# Tuning a helical minibinder against a core-binding domain

The target was a core-binding (CB) domain-containing protein from Actinomycetes, possibly a single domain of it: MQLLNLDKITLGMPGAWAGFLRDWDRTLRAGNYPETTRYNYLLAVAQLARYLGDRGPGGEEGTQDPVNVTKPQIEAFQAWMISSRSASTAVNKHKAMQQFFKWLAVDEGEIDRSPMEHVKQPRTSQKL

The starting design was a minibinder of 77 residues: GEKEELEAKMKDVKEKFDPADAAEIFKAFKEFYAVLVEANGGDPSIPFDIDKVPDNMYDNLLTHLELLVFEVKLRKQ

Computed backbone of the complex, before any changes:
């Protein structure tokens, strides 16, 4: 059994989201990224897609297509990850989202600017 | 923390799903745990024990559990 199961990761997603995640995995494989890196990257972006579908009413921007994701939507997801997981986990998701939207803007040319451009990385506290 | 969130989610599955569906979810979850452990250089034959999960694995386990729950919910629609 492989760690990365893209069919399971994209289960029930809108076609545009699933399609870009498949294209991104192909790009990451061509760059010789390890399966664990590809898994964590793809999973983080899939979590964003699921968050937008679950938390917003239908028809909101970004819910159906990653090219329409906005800064406020990413900030809402990041805050949710902080509260439901941890700030450290949210940092990992932030880094994955930075790579995805950079790829979407720079490599694919699907958007002019990354919605991550002005999203701050979560602060983490030192352990007491 | 993340450990407590995983504990809470597992309890939620046990309480909110039919026993057969919950058993299916937990069986698949434990199978995934073995895969995750092996991918990280661990011994996949050691059974799941929430008190012995490395700190960096809780998010992956939580996220996979959420996917398993979603999968069952889709089938039930």
């Amino acid at each position: 059994m492989q760690l990365l199961n893209l069919d399971k990761i994209t289960l029930g997603m809108p076609g545009a989201w699933a399609g870009f995640l498949r294209d991104w995995d192909r790009t990451l494989r061509a760059g010789n990224y390890p399966e664990t890196t590809r898994y964590n990257y793809l999973l983080a972006v899939a979590q964003l897609a699921r968050y937008l579908g679950d938390r917003g009413p239908g028809g909101e921007e970004g819910t159906q297509d990653p090219v329409n994701v906005t800064k406020p939507q990413i900030e809402a997801f990041q805050a949710w990850m902080i509260s439901s997981r941890s700030a450290s986990t949210a940092v990992n998701k932030h880094k994955a989202m930075q790579q995805f939207f950079k790829w979407l803007a720079v490599d694919e040319g699907e958007i002019d600017r990354s919605p991550m451009e002005h999203v701050k990385q979560p602060r983490t506290s030192q352990k007491l | 923390g993340e450990k407590e969130e995983l504990e809470a989610k597992m309890k939620d599955v046990k309480e909110k799903f039919d026993p057969a569906d919950a058993a299916e979810i937990f069986k698949a979850f434990k199978e995934f745990y073995a895969v995750l452990v092996e991918a990280n250089g661990g011994d996949p034959s050691i059974p799941f024990d929430i008190d012995k999960v490395p700190d960096n694995m809780y998010d992956n386990l939580l996220t996979h559990l959420e996917l398993l729950v979603f999968e069952v919910k889709l089938r039930k629609q």

The site combined the target's N-terminal residues, including M1, L3, K8 and L11, with a helical surface bearing Y39, L43, Q47 and R50 and a basic patch around R85, T89 and K93. In the starting model, binder helix 1 approached the basic patch, helix 2 lay against the target's M1, L3 and Y39, and helix 3 ran from the basic patch to the target's L11.

All structures and binding effects here were computed, and none is an experimental result. Each round tested a pair of changes on the current lead, meaning the best design so far. Changes always refer to binder residues.

## Helix 3 and the start of helix 1

Round 1 introduced T63W and E71W, and predicted binding was greatly reduced. On helix 3, T63 had rested against the target's L43 and Q47, with a hydrogen bond to Q47. Further along, E71 had formed a salt bridge with the target's K8 and touched its L11. Tryptophan offers neither a small hydroxyl group nor a negative charge, so either change could have been costly. The variant could not be placed reliably on the target, which left its new contacts unknown.

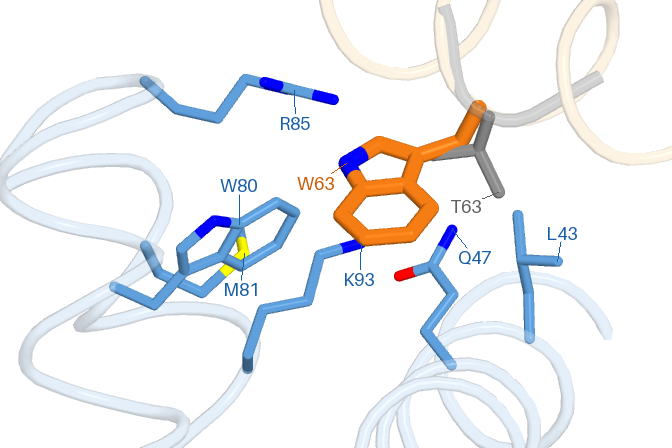
T63W is shown near the target's L43, Q47 and R85, with the old side chain in gray, the new one in orange and target residues in blue. The close-ups each come from a single predicted structure, whose polar contacts are dashed; a bond that most other predictions lack is treated as absent in the text.

Round 2 paired E2S with D59Y, and the modelled interface deteriorated sharply. Both original acids had faced the basic patch. E2, on helix 1, had leaned on the target's R85 and hydrogen-bonded to S86 and T89, while D59, on helix 3, had made salt bridges with the target's R85 and K93. No dependable binding arrangement emerged. Losing negative charge opposite a positive surface was a plausible cause, although the changes were not tested separately.

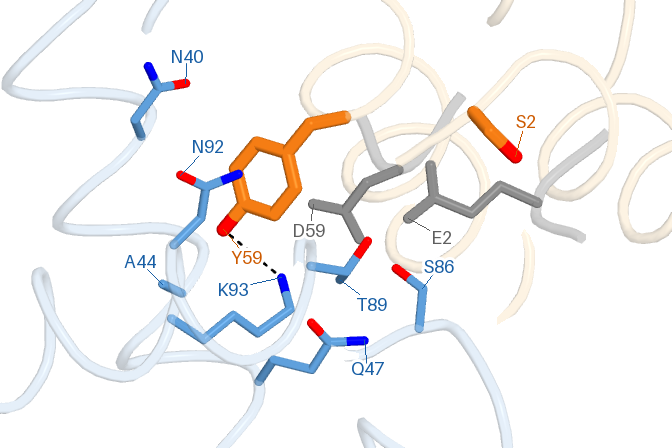
D59Y and E2S appear with target residues including Q47, S86, T89 and K93.

With E2W and L74R in round 3, predicted binding was again reduced by a wide margin. The first change put a bulky ring where the binder's E2 had made its hydrogen bonds. The second put a charge where L74, late in helix 3, had made a hydrophobic contact with the target's L11. Either mismatch might have mattered, but the complex was too uncertain to interpret in detail.

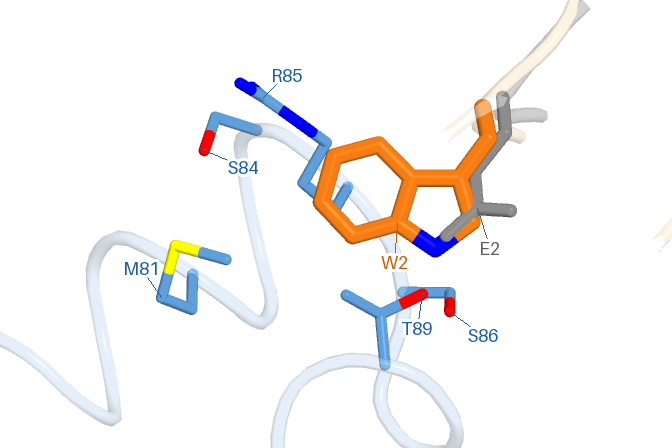
E2W is drawn near the target's R85, S86 and T89, with the variant laid onto the earlier design's pose.

Round 4 tested D55N and E71L, which reduced predicted binding. Position 55 on helix 3 had no consistent target contact before or after. Leucine at 71 lost the salt bridge to the target's K8 and the contact with L11, and only grazed R50 and Y51 as the binder adopted a different pose. This suggested that the glutamate had helped hold helix 3 in position. The starting design remained the current lead.

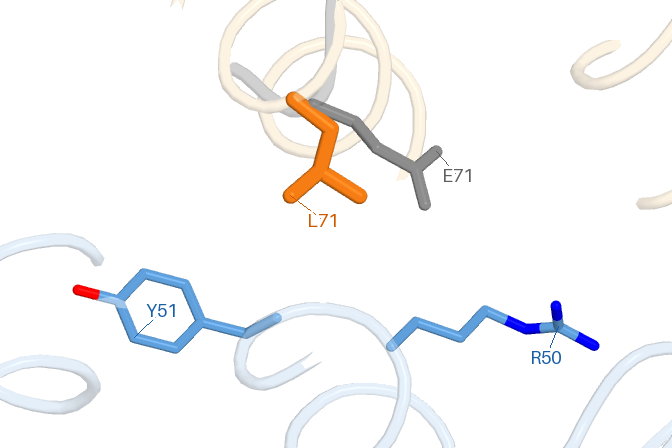
E71L is seen beside the target's R50 and Y51, with the old binder laid onto the new pose.

Round 5 brought E5L and F70L, and the modelled interface improved greatly. On helix 1, E5 had touched the target's S84, whereas L5 lay against R85, whose side chain offers a hydrocarbon stretch beneath its charged tip. On helix 3, F70 had rested on the target's R50, while the smaller L70 met L11. The binder's H64 also gained a contact with the target's K8. Better-fitting hydrophobic surfaces were a reasonable explanation, though neither leucine could take the credit alone. Both changes were carried forward in the current lead.

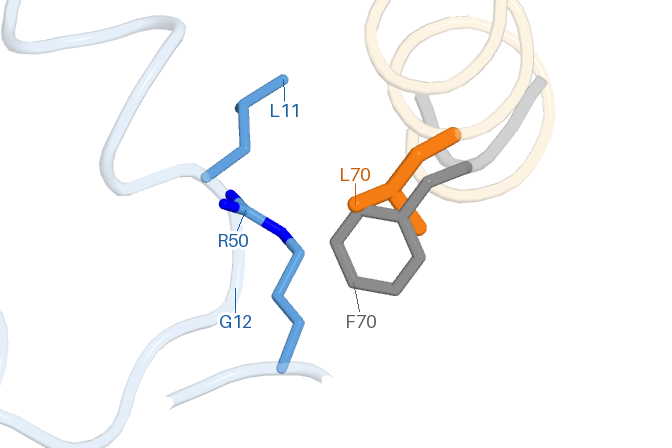
F70L is shown with the target's L11, G12 and R50.

## Helices 2 and 3 along the target's N-terminal region

In round 6, V35N and T63W strongly reduced predicted binding. V35 on helix 2 had nestled against the target's M1 and L3, and the polar asparagine kept only M1. W63 still touched the target's L43 and Q47 and now reached A46 and R50, but it lost the hydrogen bond to Q47. The wider footprint apparently did not make up for what the pair gave away.

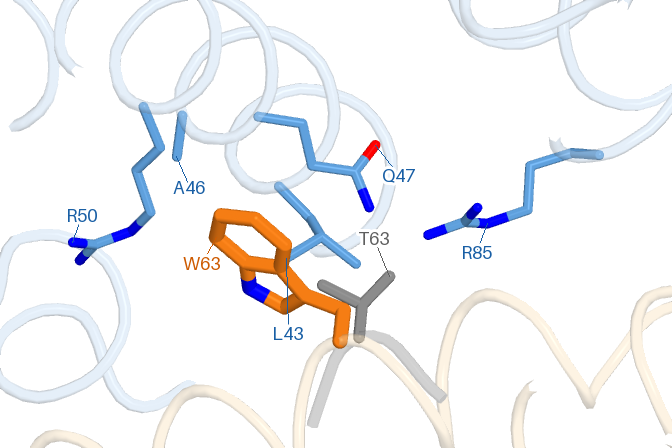
T63W appears among the target's L43, A46, Q47 and R50.

Round 7 combined V35Y with L67D, and the modelled interface deteriorated badly. The binder's Y35 retained the target's M1 and L3 and added a hydrogen bond to the target's E35. On helix 3, L67 had been lying against the target's K8, but D67 instead touched L43 and formed a salt bridge with K93. These new polar contacts belonged to a different pose, so they may have come at the expense of the earlier fit.

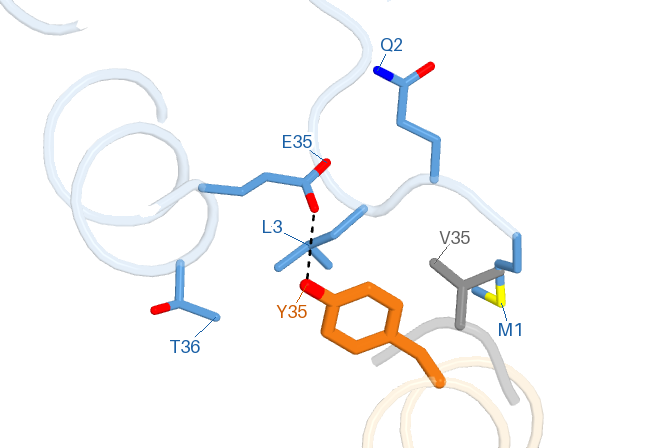
V35Y is drawn with target residues including M1, L3 and E35.

After E31L and L68Q in round 8, predicted binding was essentially unchanged. On helix 2, E31 had only brushed the target's M1, and leucine settled against it more fully. On helix 3, glutamine turned the glancing contact of L68 with the target's K8 into a hydrogen bond. Both looked chemically sensible, yet together they brought no clear gain, and neither was kept.

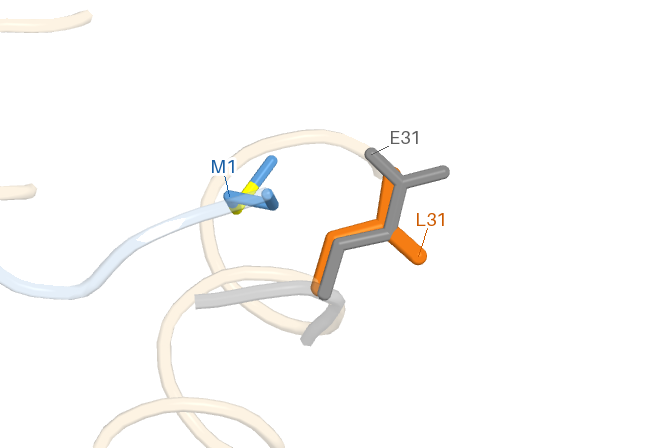
E31L is shown next to the target's M1.

Round 9 made the changes L36D and E71Q, and predicted binding was much reduced. L36 on helix 2 had skimmed the target's L3, and aspartate made fuller contact, placing a charge against a hydrophobic side chain. Q71 kept the target's L11 but, being neutral, lost the salt bridge to K8. The binder's L67 also lost its contact with that lysine. The misplaced charge and the missing one could both have contributed.

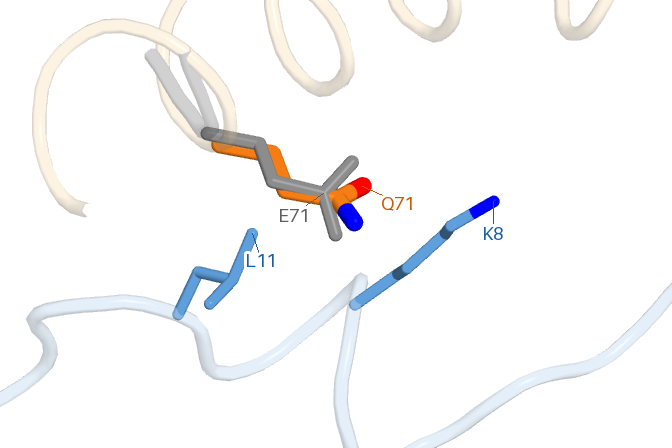
E71Q appears with the target's K8 and L11.

N60E and L74A followed in round 10, and the modelled interface deteriorated. N60 on helix 3 had hydrogen-bonded to the target's N40, whereas glutamate lay against Y39 without that bond. Alanine at 74 no longer held a contact with the target's L11, presumably because it was too short. Each change removed an interaction, so the cost could not be assigned to just one.

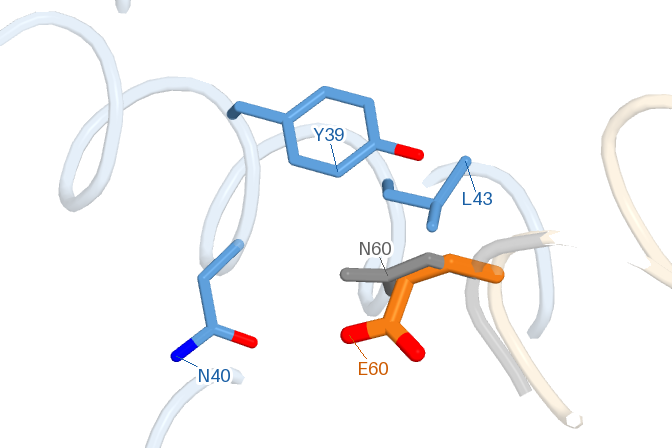
N60E is seen alongside the target's Y39, N40 and L43.

Round 11 tried I50V with E71K, and predicted binding was severely reduced. Position 50, in a binder loop, had no lasting target contact as either residue. At 71, lysine gave up the salt bridge to the target's K8 and scarcely reached L11. Like charges may have repelled, but losing the acid was the more general explanation, since variants with neutral tryptophan, leucine or glutamine there had also fallen behind.

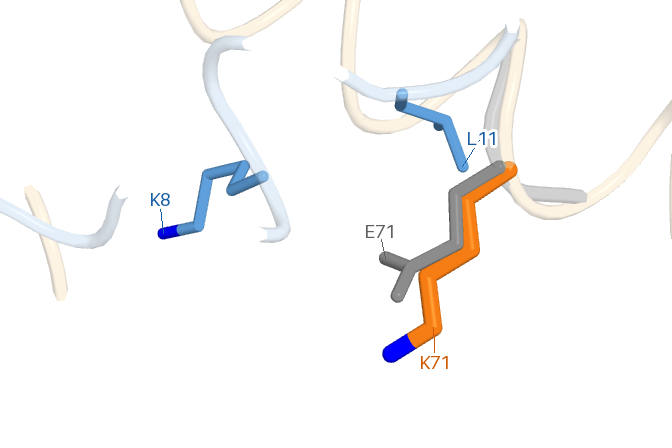
E71K is drawn near the target's K8 and L11.

## The binder's framework and the face of helix 3

Round 12 introduced F17M and Y33H, which improved predicted binding. Position 17 lay in a loop and position 33 on helix 2, and neither engaged the target consistently before or after. The contacts did not explain the gain, although an effect on the binder's own packing was possible. Both changes became part of the current lead.

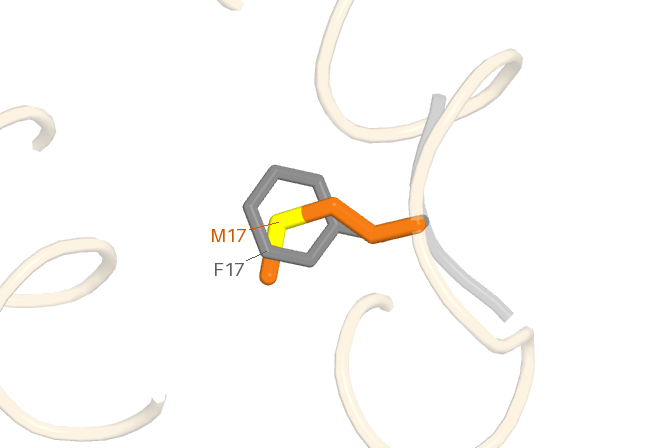
F17M is shown with no target residue close enough to be drawn.

With N60M and L74Q in round 13, the modelled interface deteriorated markedly. Methionine at 60 touched the target's Y39 and N40 but lacked asparagine's hydrogen bond to N40. Glutamine at 74 only grazed the target's L11 and G12. Elsewhere, the binder's L70 moved from the target's L11 to R50, its E2 stopped resting on the target's R85, and its H64 gained a hydrogen bond to the target's Y39. Weaker hydrophobic cover for L11 was a plausible cause, consistent with the earlier arginine and alanine variants at 74.

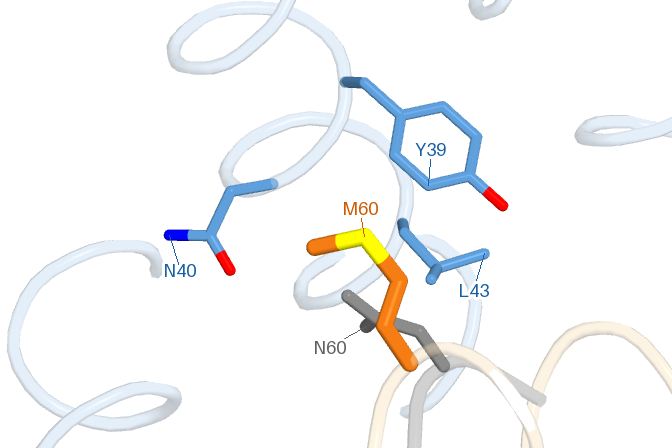
N60M appears beside the target's Y39, N40 and L43.

Round 14 changed neighbours on helix 3 through E66Y and L67N, and predicted binding was greatly reduced. E66 had formed a salt bridge with the target's R85 in the starting design, but by now it made only marginal contact, as did tyrosine. N67 left the target's K8 for faint contacts with L43 and R50. The binder's H64 and L70 also lost their respective target partners, K8 and L11, suggesting that this whole stretch of helix had loosened.

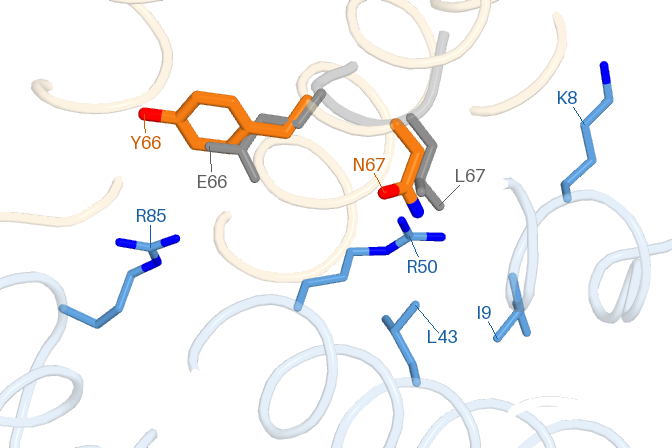
L67N and E66Y are drawn with target residues including K8, L43, R50 and R85.

In round 15, A8K and V37T left predicted binding about the same. These positions, on helices 1 and 2, had no persistent contact with the target in either design. The added polarity seemed to be tolerated, and the current lead stayed as it was.

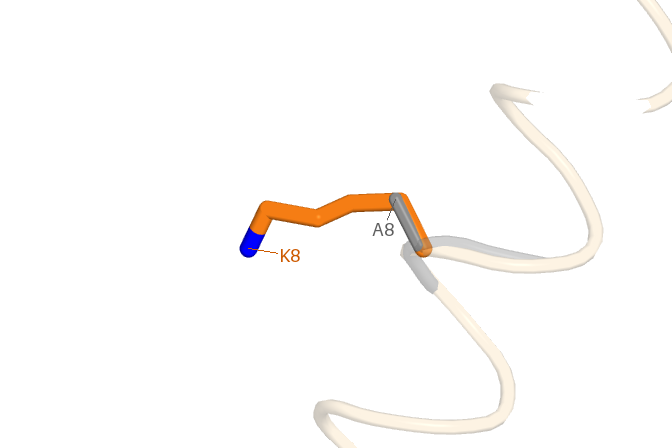
The binder's A8K change is shown with no target residue near enough to include.

Round 16 repeated V37T, this time with L62I, and the modelled interface improved. T37 again made no regular target contact. On helix 3, L62 had been only just touching the target's R85, while isoleucine, which branches closer to the backbone, sat firmly against it. The neutral result of round 15 made L62I the likelier contributor, but it was never tested alone. The current lead took on both changes.

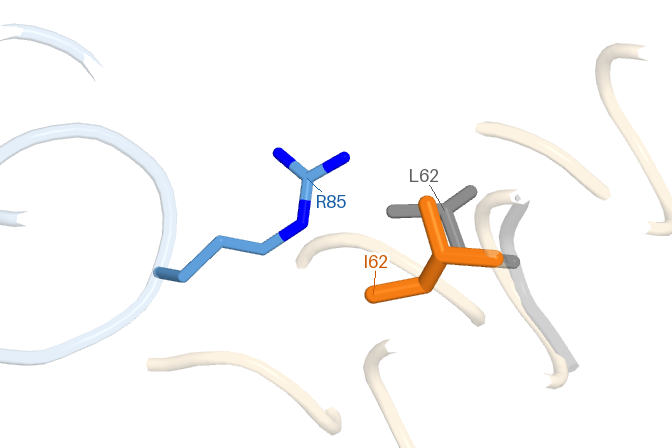
L62I is seen next to the target's R85.

## Helices 2 and 3 across the site

Round 17 applied L36P and D59G, and predicted binding was sharply reduced. L36 had lightly touched the target's L3 and Y39. D59 had been making salt bridges with the target's R85 and K93, hydrogen-bonding to Q47 and touching T89. Glycine has no side chain to do any of this, and both proline and glycine tend to destabilize helices. The variant had no trustworthy placement on the target, and damage to the fold could not be separated from lost contacts.

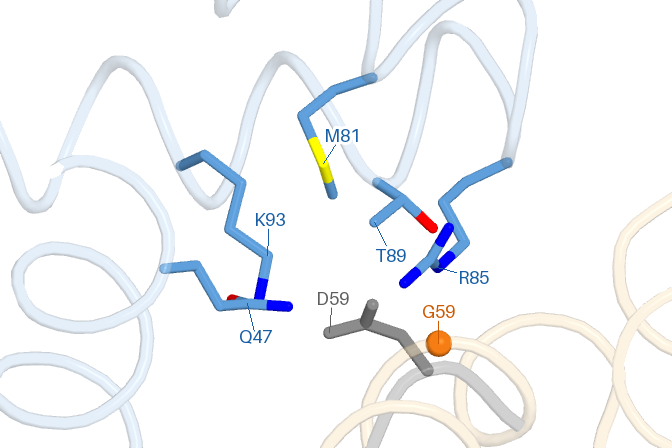
D59G appears near the target's Q47, R85, T89 and K93, with the variant laid onto the earlier design's pose.

When L67K and L70V were made in round 18, the modelled interface deteriorated severely. L67 had lain along the target's K8, and L70 against its L11. Lysine would have brought like charges together, and valine might have been too short to reach L11. Both explanations remained tentative because the binder's position could not be predicted with confidence.

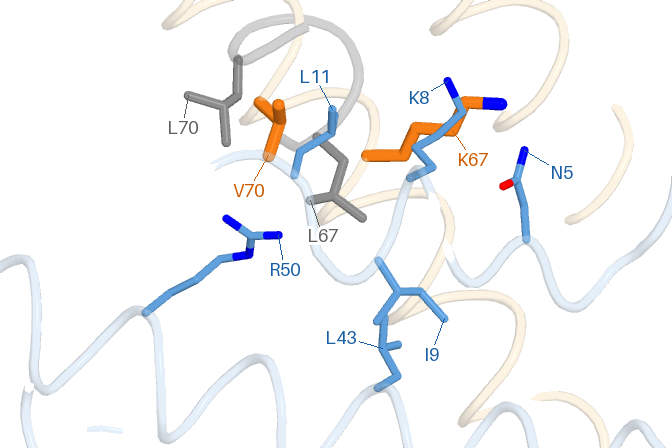
L67K and L70V are shown near the target's K8, I9 and L11, with the variant laid onto the earlier design's pose.

Round 19 paired V35F with E66Y, and predicted binding was strongly reduced. Phenylalanine kept valine's contacts with the target's M1 and L3, while tyrosine at 66 exchanged a faint contact with the target's R85 for a fuller one with R50. Elsewhere, the binder's E31 and N60 stopped resting on the target's M1 and Y39, respectively, and its D59 lost the hydrogen bond to the target's Q47. The larger rings may have nudged the helices out of their close fit.

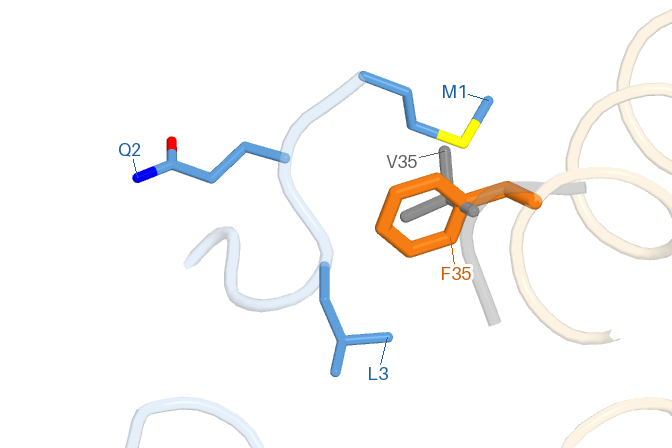
V35F is drawn with the target's M1, Q2 and L3.

## The whole interface

The best design overall came from round 16 and carried E5L, F17M, Y33H, V37T, L62I and F70L. Its predicted binding was greatly improved over the start, and its interface was modelled with confidence.

Its sequence was: GEKELLEAKMKDVKEKMDPADAAEIFKAFKEFHAVLTEANGGDPSIPFDIDKVPDNMYDNLITHLELLVLEVKLRKQ

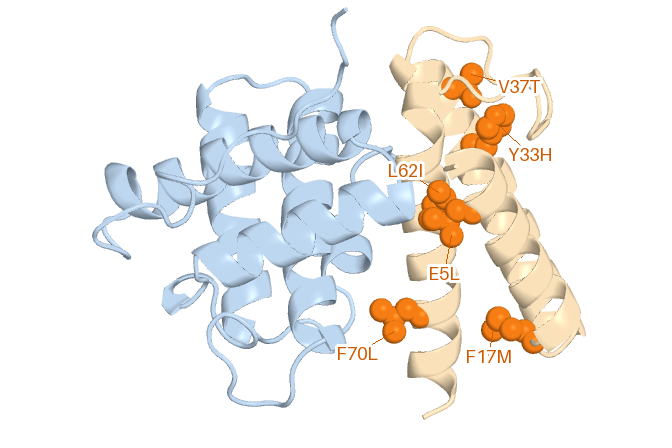
The final complex is shown with the target in pale blue, the binder in pale orange and the side chains that differ from the start as orange spheres.

The predictions favored a binder with acids facing the target's positive charges: D59 opposite R85 and K93, E71 opposite K8, and E2 beside R85 and T89. In the middle of the site, they favored small polar side chains, with the binder's T63 hydrogen-bonding to the target's Q47 and its N60 beside the target's Y39.

Around these, the preferred side chains were aliphatic and of moderate size. The binder's L5 and I62 met the target's R85, L67 met K8, and L70 and L74 covered L11. On helix 2, V35 covered the target's M1 and L3 alongside the binder's F32, which was never varied. The pair M17 and H33 was also favored, despite making no consistent target contact.

Because changes came in pairs, the evidence for any single position was indirect. Within that limit, the predictions argued against removing the acids at binder positions 2, 59 and 71, placing large rings at 35, 63 or 66, making 67 or 74 polar, shortening the leucines at 70 or 74, and putting proline or glycine into the contact helices.